The target is a bacterial HIT domain-containing protein, possibly a single domain of it: MKNCLFCKIANQEIPSEIVYENDDILAFNDINPQSPVHVLIIPKTHISSLNQIDHSNSEVVLSVFEAIPLIAKKMGIFESGYRVVSNCGVDGMQSVDHVHFHVLGKRLMNWPPG

The starting binder is a nanobody (VHH) of 122 residues: QVQLQESGGGLVQAGGSLRLSCAVSGSGSVVERTDWYRQAPGKQRELVASLSSDGSTNYADSVKGRFTITRDNAKNTVYLQMNSLKPEDTAVYYCHAKAVSYYNPHGADYYWGQGTQVTVSS

Co-folded model of the target and the binder:
Amino acid sequence: MKNCLFCKIANQEIPSEIVYENDDILAFNDINPQSPVHVLIIPKTHISSLNQIDHSNSEVVLSVFEAIPLIAKKMGIFESGYRVVSNCGVDGMQSVDHVHFHVLGKRLMNWPPG
Amino acid sequence: QVQLQESGGGLVQAGGSLRLSCAVSGSGSVVERTDWYRQAPGKQRELVASLSSDGSTNYADSVKGRFTITRDNAKNTVYLQMNSLKPEDTAVYYCHAKAVSYYNPHGADYYWGQGTQVTVSS
């Protein structure tokens, strides 16, 4: 068994508020949202960071990006817009060592990022 | 909220072996990475071995092939098996953990044990 928070969520060992799901990915509401809409999208397969993405596993990233407009429609942010963020490593403030994408919406985002 | 308790240190002859244990306790968090560090007198604390959430391992060059980090999920314990010990391995060994709360996954918390002394005599 993996000691990974997001693997446990993907396997339904830890409950989550699911927004979207298919064979490859799970999207769920962040439990501590940083905008009125804050969705996390994760691959169901454990990939530790963006640095580990290569030809052998990149198809799941396609699945994530194909799902984003569907999630945006469902969450009511398709027309107003949103920001997608994926953090990597210490300077990127990646907390969970499982690739994840934040979808943030229903507020104006700050510029510059970070 | 996470507590780490090391054991298994002691005095051993060069060429011998020891197994260190780090018992992990606490609730409400997932411990995603457990590390062993060591600090010899007058030196800075250095990473010895890491065990990541996916089971992958990383070792300092000075211990590769001699030390092995493992986990027993049933006992919630991480081990450092130290073989072919050398006087240069003499140090206080510390267990270190990165944990993420599933109630607040935006940050990580880091925990240290109190350390266990390993002394290798020649």

The site on the target takes in the N-terminal stretch from K2 to K8, part of it helical, and loop residues around D30 to N32, H46 and S95 to D97. The binder meets it mainly through its three CDR loops. Residues are numbered sequentially along each chain, not by an antibody scheme. Every structure and effect described here is a prediction, with no binding measurement behind it.

## Variant 1: K98M

Binder K98, in CDR3, forms a salt bridge with target D97 and a hydrogen bond to the backbone of target S95. Replacing it with methionine brings a large predicted loss, and the complex cannot be modelled with confidence. Methionine has a similar length but no charged amino group, so the lysine's polar bonds probably anchor the binder.

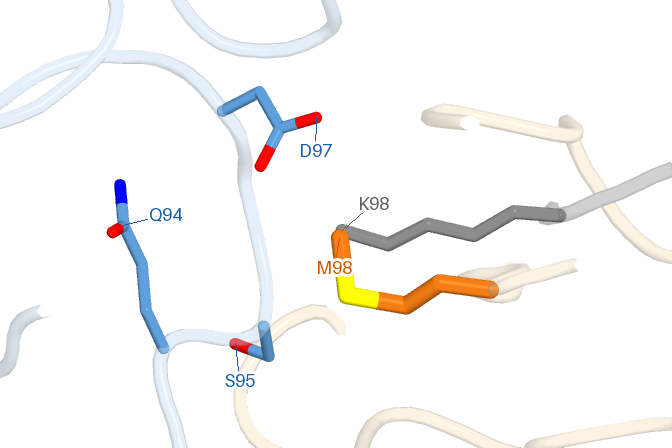
Binder mutation K98M near target Q94, S95 and D97, with the old side chain gray, the new one orange and target residues blue. Each close-up shows one of several predicted models, with close polar atoms joined by dashes; the description keeps to bonds found in a majority of the models.

## Variant 2: Y102R

The CDR3 residue Y102 rests against target L5 and I14. With arginine there, the score is essentially unchanged, and the starting design stays the running best. Arginine keeps the I14 contact and loses L5, while binder S53 and N73 pick up contacts with target N3 and K2. The aromatic ring appears dispensable.

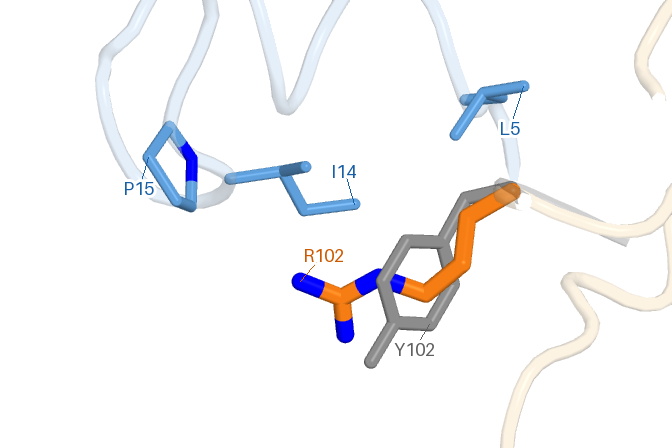
Y102R beside target L5, I14 and P15.

## Variant 3: S53W

In CDR2, S53 makes a backbone-to-backbone hydrogen bond with target N3 and lies against target C4. The tryptophan variant is far inferior by the score and has no dependable docked position. A backbone bond holds the two chains close together, which may leave too little room for a rigid double ring.

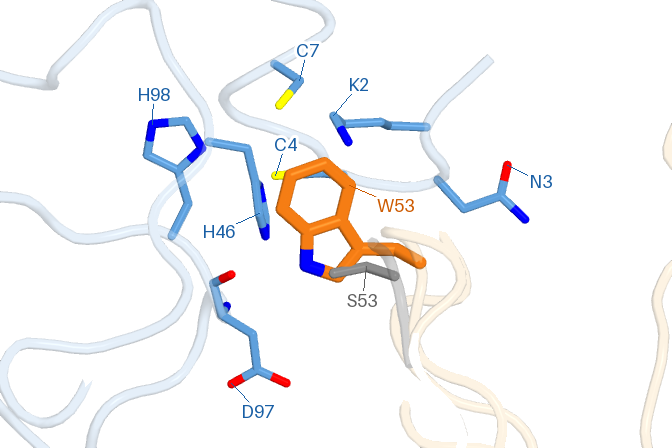
S53W overlaid on the earlier pose, with target K2, N3, C4, H46 and D97 among its neighbours.

## Variant 4: G107I

G107, in CDR3, only grazes target S95. Isoleucine gives a predicted gain, and this variant becomes the running best. The new residue hardly reaches S95 either, so its contacts do not explain the result. One possibility is that a β-branched residue restrains a loop that glycine leaves flexible.

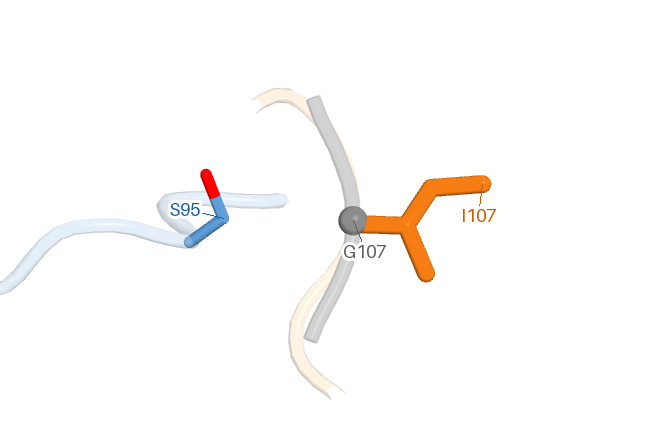
G107I next to target S95.

## Variant 5: E32H and S53H

Binder E32, in CDR1, lies against target V96 and hydrogen-bonds to the backbone of target D97, close to that residue's negative charge. S53 has its backbone bond to target N3. Histidine at both positions causes a large predicted loss, with no reliable model of the complex. A ring may crowd position 53, or the glutamate's hydrogen bond may be missed; the pair cannot separate these causes.

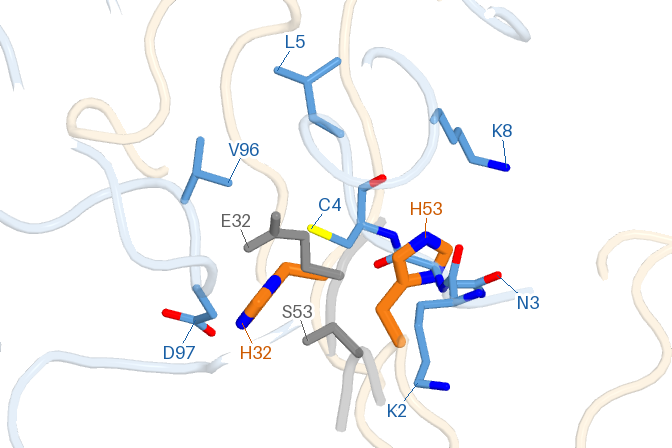
E32H and S53H overlaid on the earlier pose, near target N3, C4, V96 and D97.

## Variant 6: V100M and A108N

Two small CDR3 side chains are enlarged: V100, which contacts target V96, and A108, which contacts target S95. By the score the variant is much inferior, and its placement on the target is uncertain. Either larger residue could push CDR3 away from this target loop.

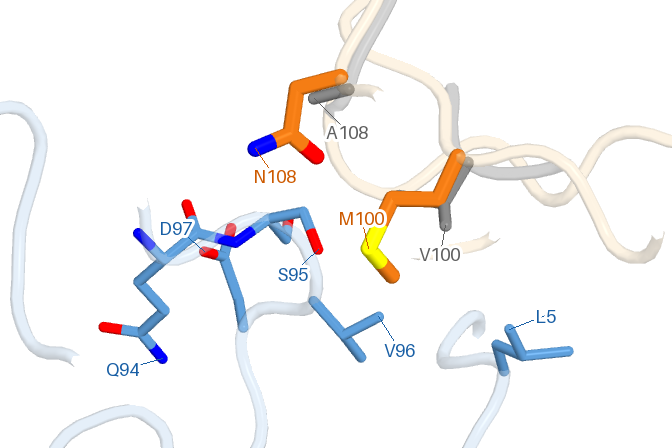
V100M and A108N overlaid on the earlier pose, near target L5 and Q94 to D97.

## Variant 7: P105V, H106N and I107G

In CDR3, P105 touches target L5 and I31, and its backbone hydrogen-bonds to target S95. H106 hydrogen-bonds to target D30 and lies against N32 and Q34. I107, which skims target S95, returns to glycine. The score hardly moves, and the running best keeps I107.

V105 contacts target L5 and F6, and the bonds to S95 and D30 both survive. Binder S53 and N104 lose their hydrogen bonds to target N3 and N32, among other shifts. Since the variant undoes an earlier gain at no net cost, the other mutations may be compensating.

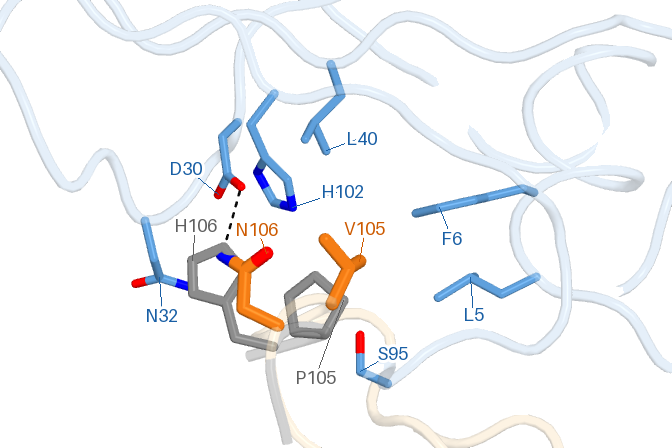
P105V and H106N with target L5, F6, D30, N32 and S95.

## Variant 8: S53Y and D54T

These CDR2 neighbours face the target's N-terminus, S53 bonding through its backbone to N3 and D54 touching K2. The predicted loss is large, and no convincing binding geometry emerges. Given the tryptophan result, the tyrosine ring is the likelier cause, although threonine is not tested alone.

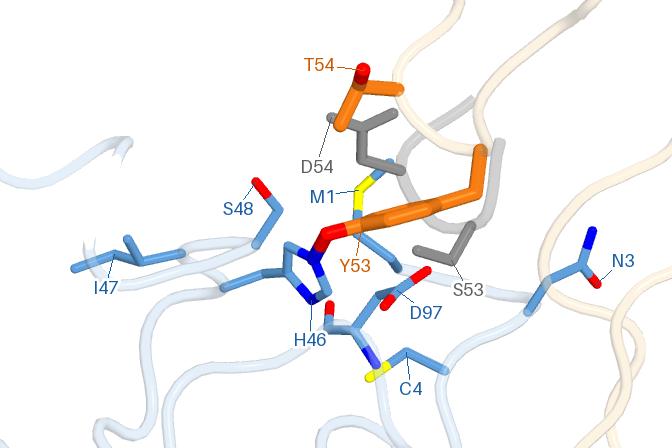
S53Y and D54T near target M1, N3, C4, H46 and S48.

## Variant 9: S53F, H106A and A108Q

The mutated residues are S53, backbone-bonded to target N3; H106, which hydrogen-bonds to target D30 and touches N32 and Q34; and A108, against target S95. This combination scores as far inferior and cannot be docked reliably. Each change is suspect, since phenylalanine puts another ring at 53, alanine cannot bond to D30 through its side chain, and glutamine needs more space than alanine.

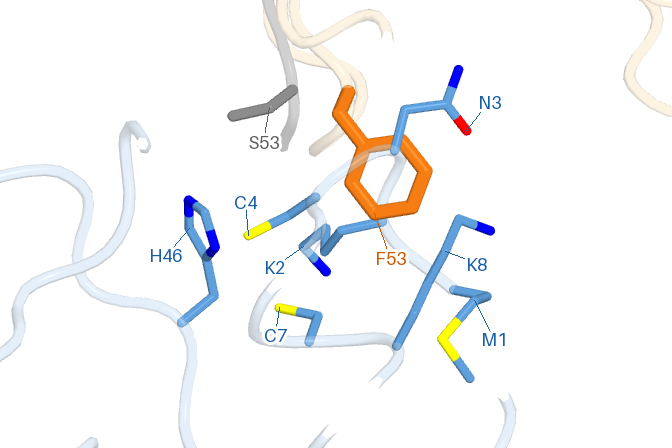
S53F overlaid on the earlier pose, near target M1 to C4, K8 and H46.

## Variant 10: H106N

Binder H106, with its hydrogen bond to target D30 and its packing on D30, N32 and Q34, now changes alone. There is no clear predicted gain or loss, so the running best retains histidine. Asparagine keeps the hydrogen bond and gives up the packing, which suggests that the ring's extra contacts add little.

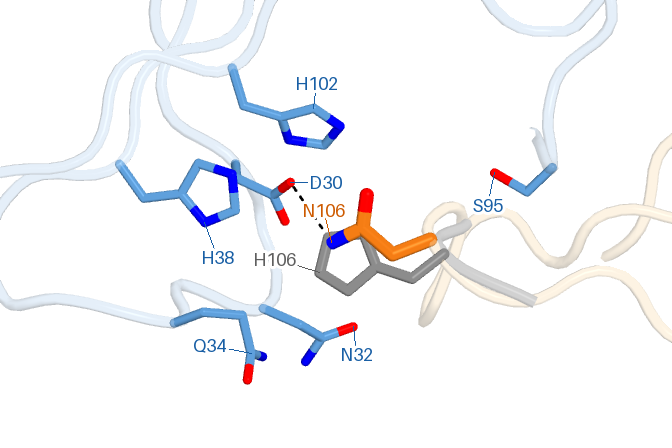
H106N with target D30, N32, Q34 and H38.

## Variant 11: V30R, Y103W and H106S

Binder V30, in CDR1, nestles against target N3, C4, L5 and K8. In CDR3, Y103 brushes target I31 and N32, and H106 bonds to target D30. A large predicted loss follows, leaving the complex poorly defined. Arginine would bring bulk and positive charge near target K8, and serine may be too short to reach D30, but none of the three mutations is isolated.

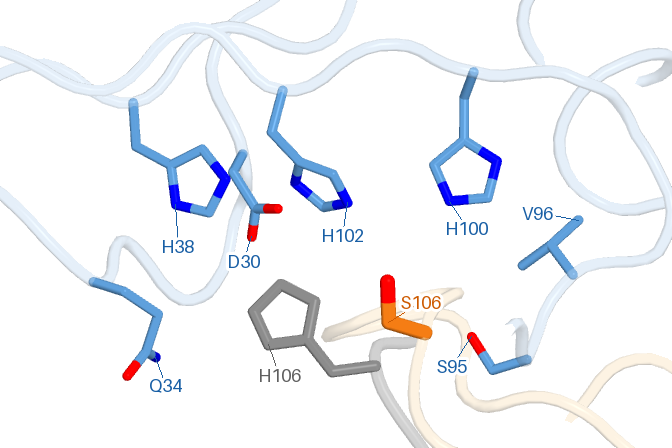
H106S overlaid on the earlier pose, near target D30, Q34, H38 and S95.

## Variant 12: E32Y, Y103R and A108S

Binder E32 contacts target V96 and the D97 backbone, Y103 lightly touches target I31 and N32, and A108 sits against target S95. The variant is inferior by a wide margin in the score, with no trustworthy arrangement of the two chains. Tyrosine may fit badly where glutamate makes its hydrogen bond, though the CDR3 changes could also be responsible.

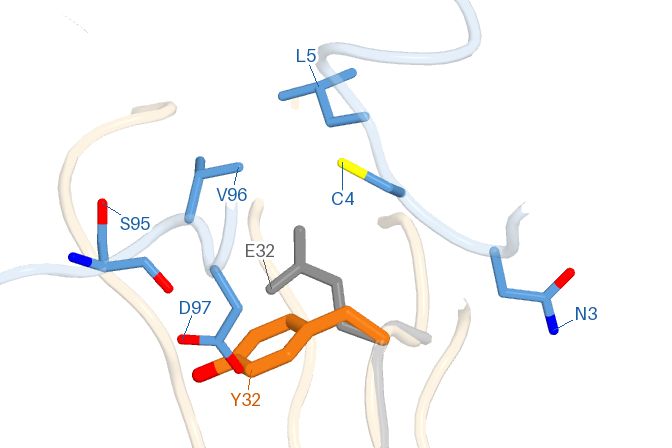
E32Y overlaid on the earlier pose, near target N3 to L5 and S95 to D97.

## Variant 13: V100E

Binder V100 makes a nonpolar contact with target V96. Glutamate alone produces a large predicted loss, and the model no longer settles on a bound position. Burying a carboxylate against a hydrophobic side chain is costly, and target D97 is nearby. Together with the variant containing V100M, this suggests a need for a compact nonpolar residue.

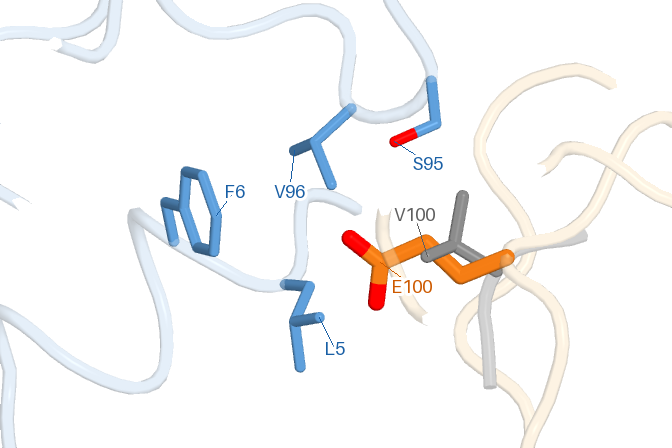
V100E overlaid on the earlier pose, with target L5, F6, S95 and V96.

## Variant 14: E32K, S53L and K98R

Binder E32 bonds to the backbone of target D97, S53 to that of target N3, and K98 bridges to D97 while bonding to target S95. The score places this variant far below the running best, and its docking is unreliable. Reversing the charge at 32 might seem to suit D97, but lysine cannot accept a hydrogen bond as glutamate does. Branched leucine or the broader arginine tip could equally disturb the fit.

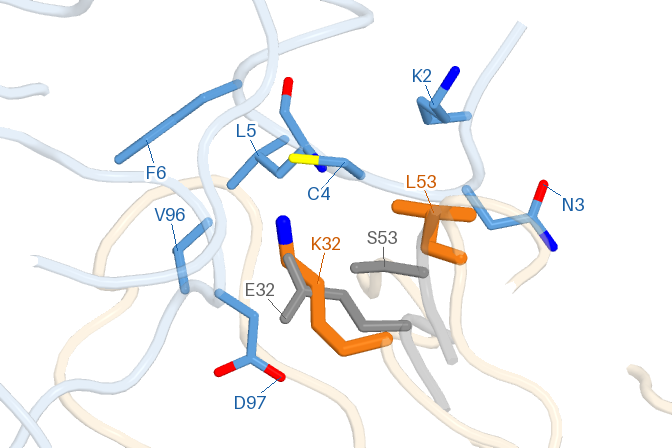
E32K and S53L overlaid on the earlier pose, near target K2 to F6, V96 and D97.

## Variant 15: P105V

Binder P105 touches target L5 and I31 and bonds through its backbone to target S95. Valine, introduced this time with H106 and I107 in place, is superior by the score and joins the running best.

It preserves the backbone bond and the L5 contact while exchanging I31 for F6, and binder V100 now reaches target L5 too. The gain plausibly comes from a better-packed hydrophobic cluster. In variant 7, giving up I107 may have masked it.

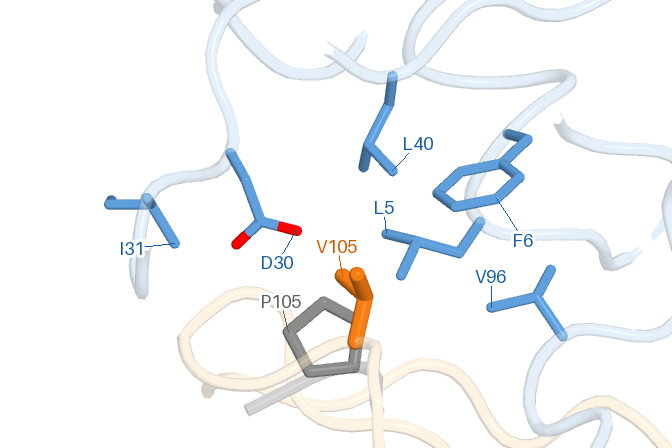
P105V with target L5, F6, I31 and V96.

## Variant 16: Y102I and H106N

In the running best, Y102 lies against target L5, I14 and I31 and hydrogen-bonds to the P15 backbone. H106 bonds to target D30 and also touches N32, Q34 and H38. The pair yields a predicted gain, and both mutations are carried forward.

I102 only skims its three hydrophobic neighbours, N106 keeps just the D30 bond, and binder N104 gains packing against target N32. The thinner contacts offer no clear explanation. H106N was neutral earlier, which hints at Y102I, but the background has since changed.

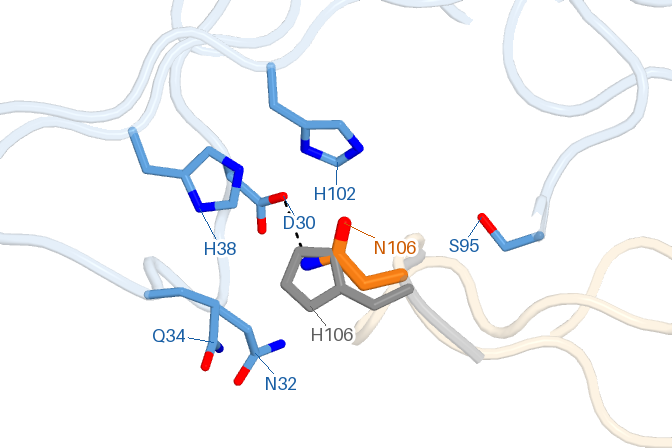
H106N beside target D30, N32, Q34 and H38.

## Variant 17: S53G

Binder S53 has its backbone bond to target N3 and its contact with C4. Removing the side chain leaves the score about level, and the running best keeps serine. Glycine maintains the backbone bond, while binder V30 picks up a contact with target C4. The serine side chain therefore seems to contribute little.

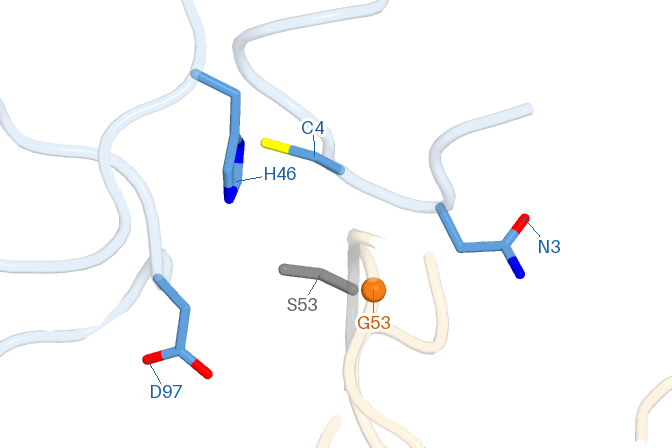
S53G with target N3, C4, H46 and D97.

## Variant 18: E32M, Y103F and N104T

Binder E32 now hydrogen-bonds to the backbones of target L5 and D97 and touches V96. Y103 bonds through its backbone to target N32, against which N104 also lies. The result is a large predicted loss, without a credible bound structure. Methionine cannot reproduce the carboxylate's hydrogen bonds, a plausible cause, although the two CDR3 mutations may share the blame.

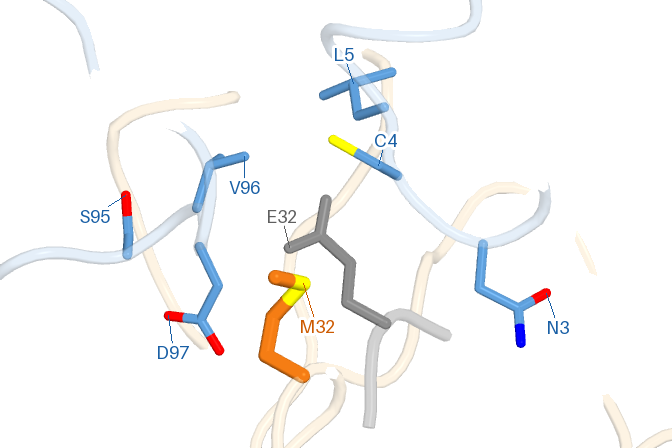
E32M overlaid on the earlier pose, near target N3 to L5 and S95 to D97.

## Variant 19: T34L, S53E and D54V

Binder T34, in CDR1, has no consistent target contact. S53 bonds to the backbone of target N3 and touches C4, and D54 lies against target H46. By the score this variant is superior, and it becomes the running best with all three mutations.

E53 keeps the backbone bond, adds hydrogen bonds to target H46 and S48, and packs against H46 and D97, despite sharing the latter's charge. V54 contacts target K2 and H46, while L34 stays off the interface. Binder E32 also gains a contact with target C4, and N73 a hydrogen bond to target N3. A flexible, unbranched side chain may reach polar partners where rings and leucine fit poorly, but no single mutation can be credited.

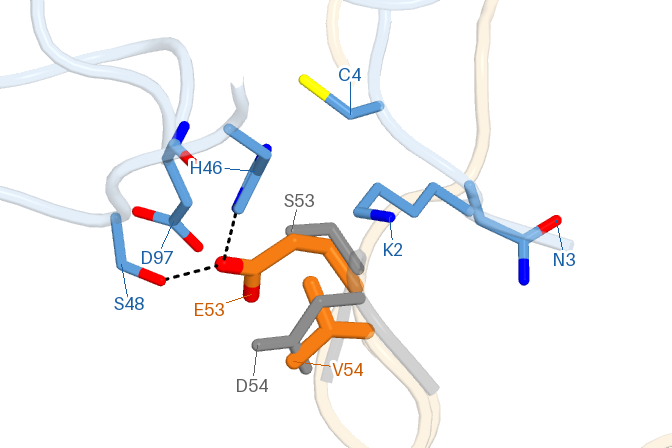
S53E and D54V with target K2, N3, C4, H46, S48 and D97.

## What the target favors

Variant 19 is the best design overall. It carries T34L, S53E, D54V, Y102I, P105V, H106N and G107I, is far superior to the start by the score, and has a confidently modelled interface.

Its sequence is: QVQLQESGGGLVQAGGSLRLSCAVSGSGSVVERLDWYRQAPGKQRELVASLSEVGSTNYADSVKGRFTITRDNAKNTVYLQMNSLKPEDTAVYYCHAKAVSIYNVNIADYYWGQGTQVTVSS

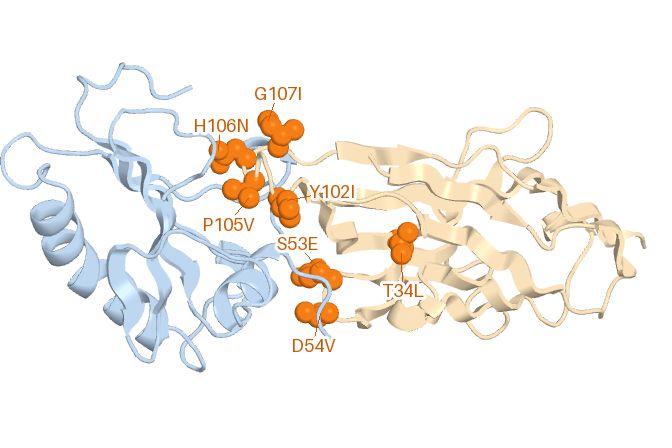
The final complex, with the target pale blue, the binder pale orange and side chains that differ from the start as orange spheres.

The predictions favor a polar anchor on target S95 and D97, supplied by binder K98 and joined in the final model by a salt bridge from R33. Glutamate at binder position 32 bonds to the target backbone at L5 and D97. Every variant replacing it fares badly, although each carries other mutations too.

Target L5, F6 and V96 appear to want compact hydrophobic partners, provided by valines at binder positions 30, 100 and 105. Position 106 is served by a hydrogen-bond donor for target D30, either histidine or asparagine. Position 102 needs no ring, and isoleucine is preferred to glycine at 107 for reasons the contacts leave open.

At binder position 53, the models favor keeping the backbone bond to target N3, with either a tiny residue or a glutamate that reaches target H46 and S48. The clearest things to avoid are tryptophan at 53, glutamate at 100 and loss of the charge at 98. Other rings or leucine at 53, and larger residues at 108, also look risky, on the weaker evidence of combined mutations.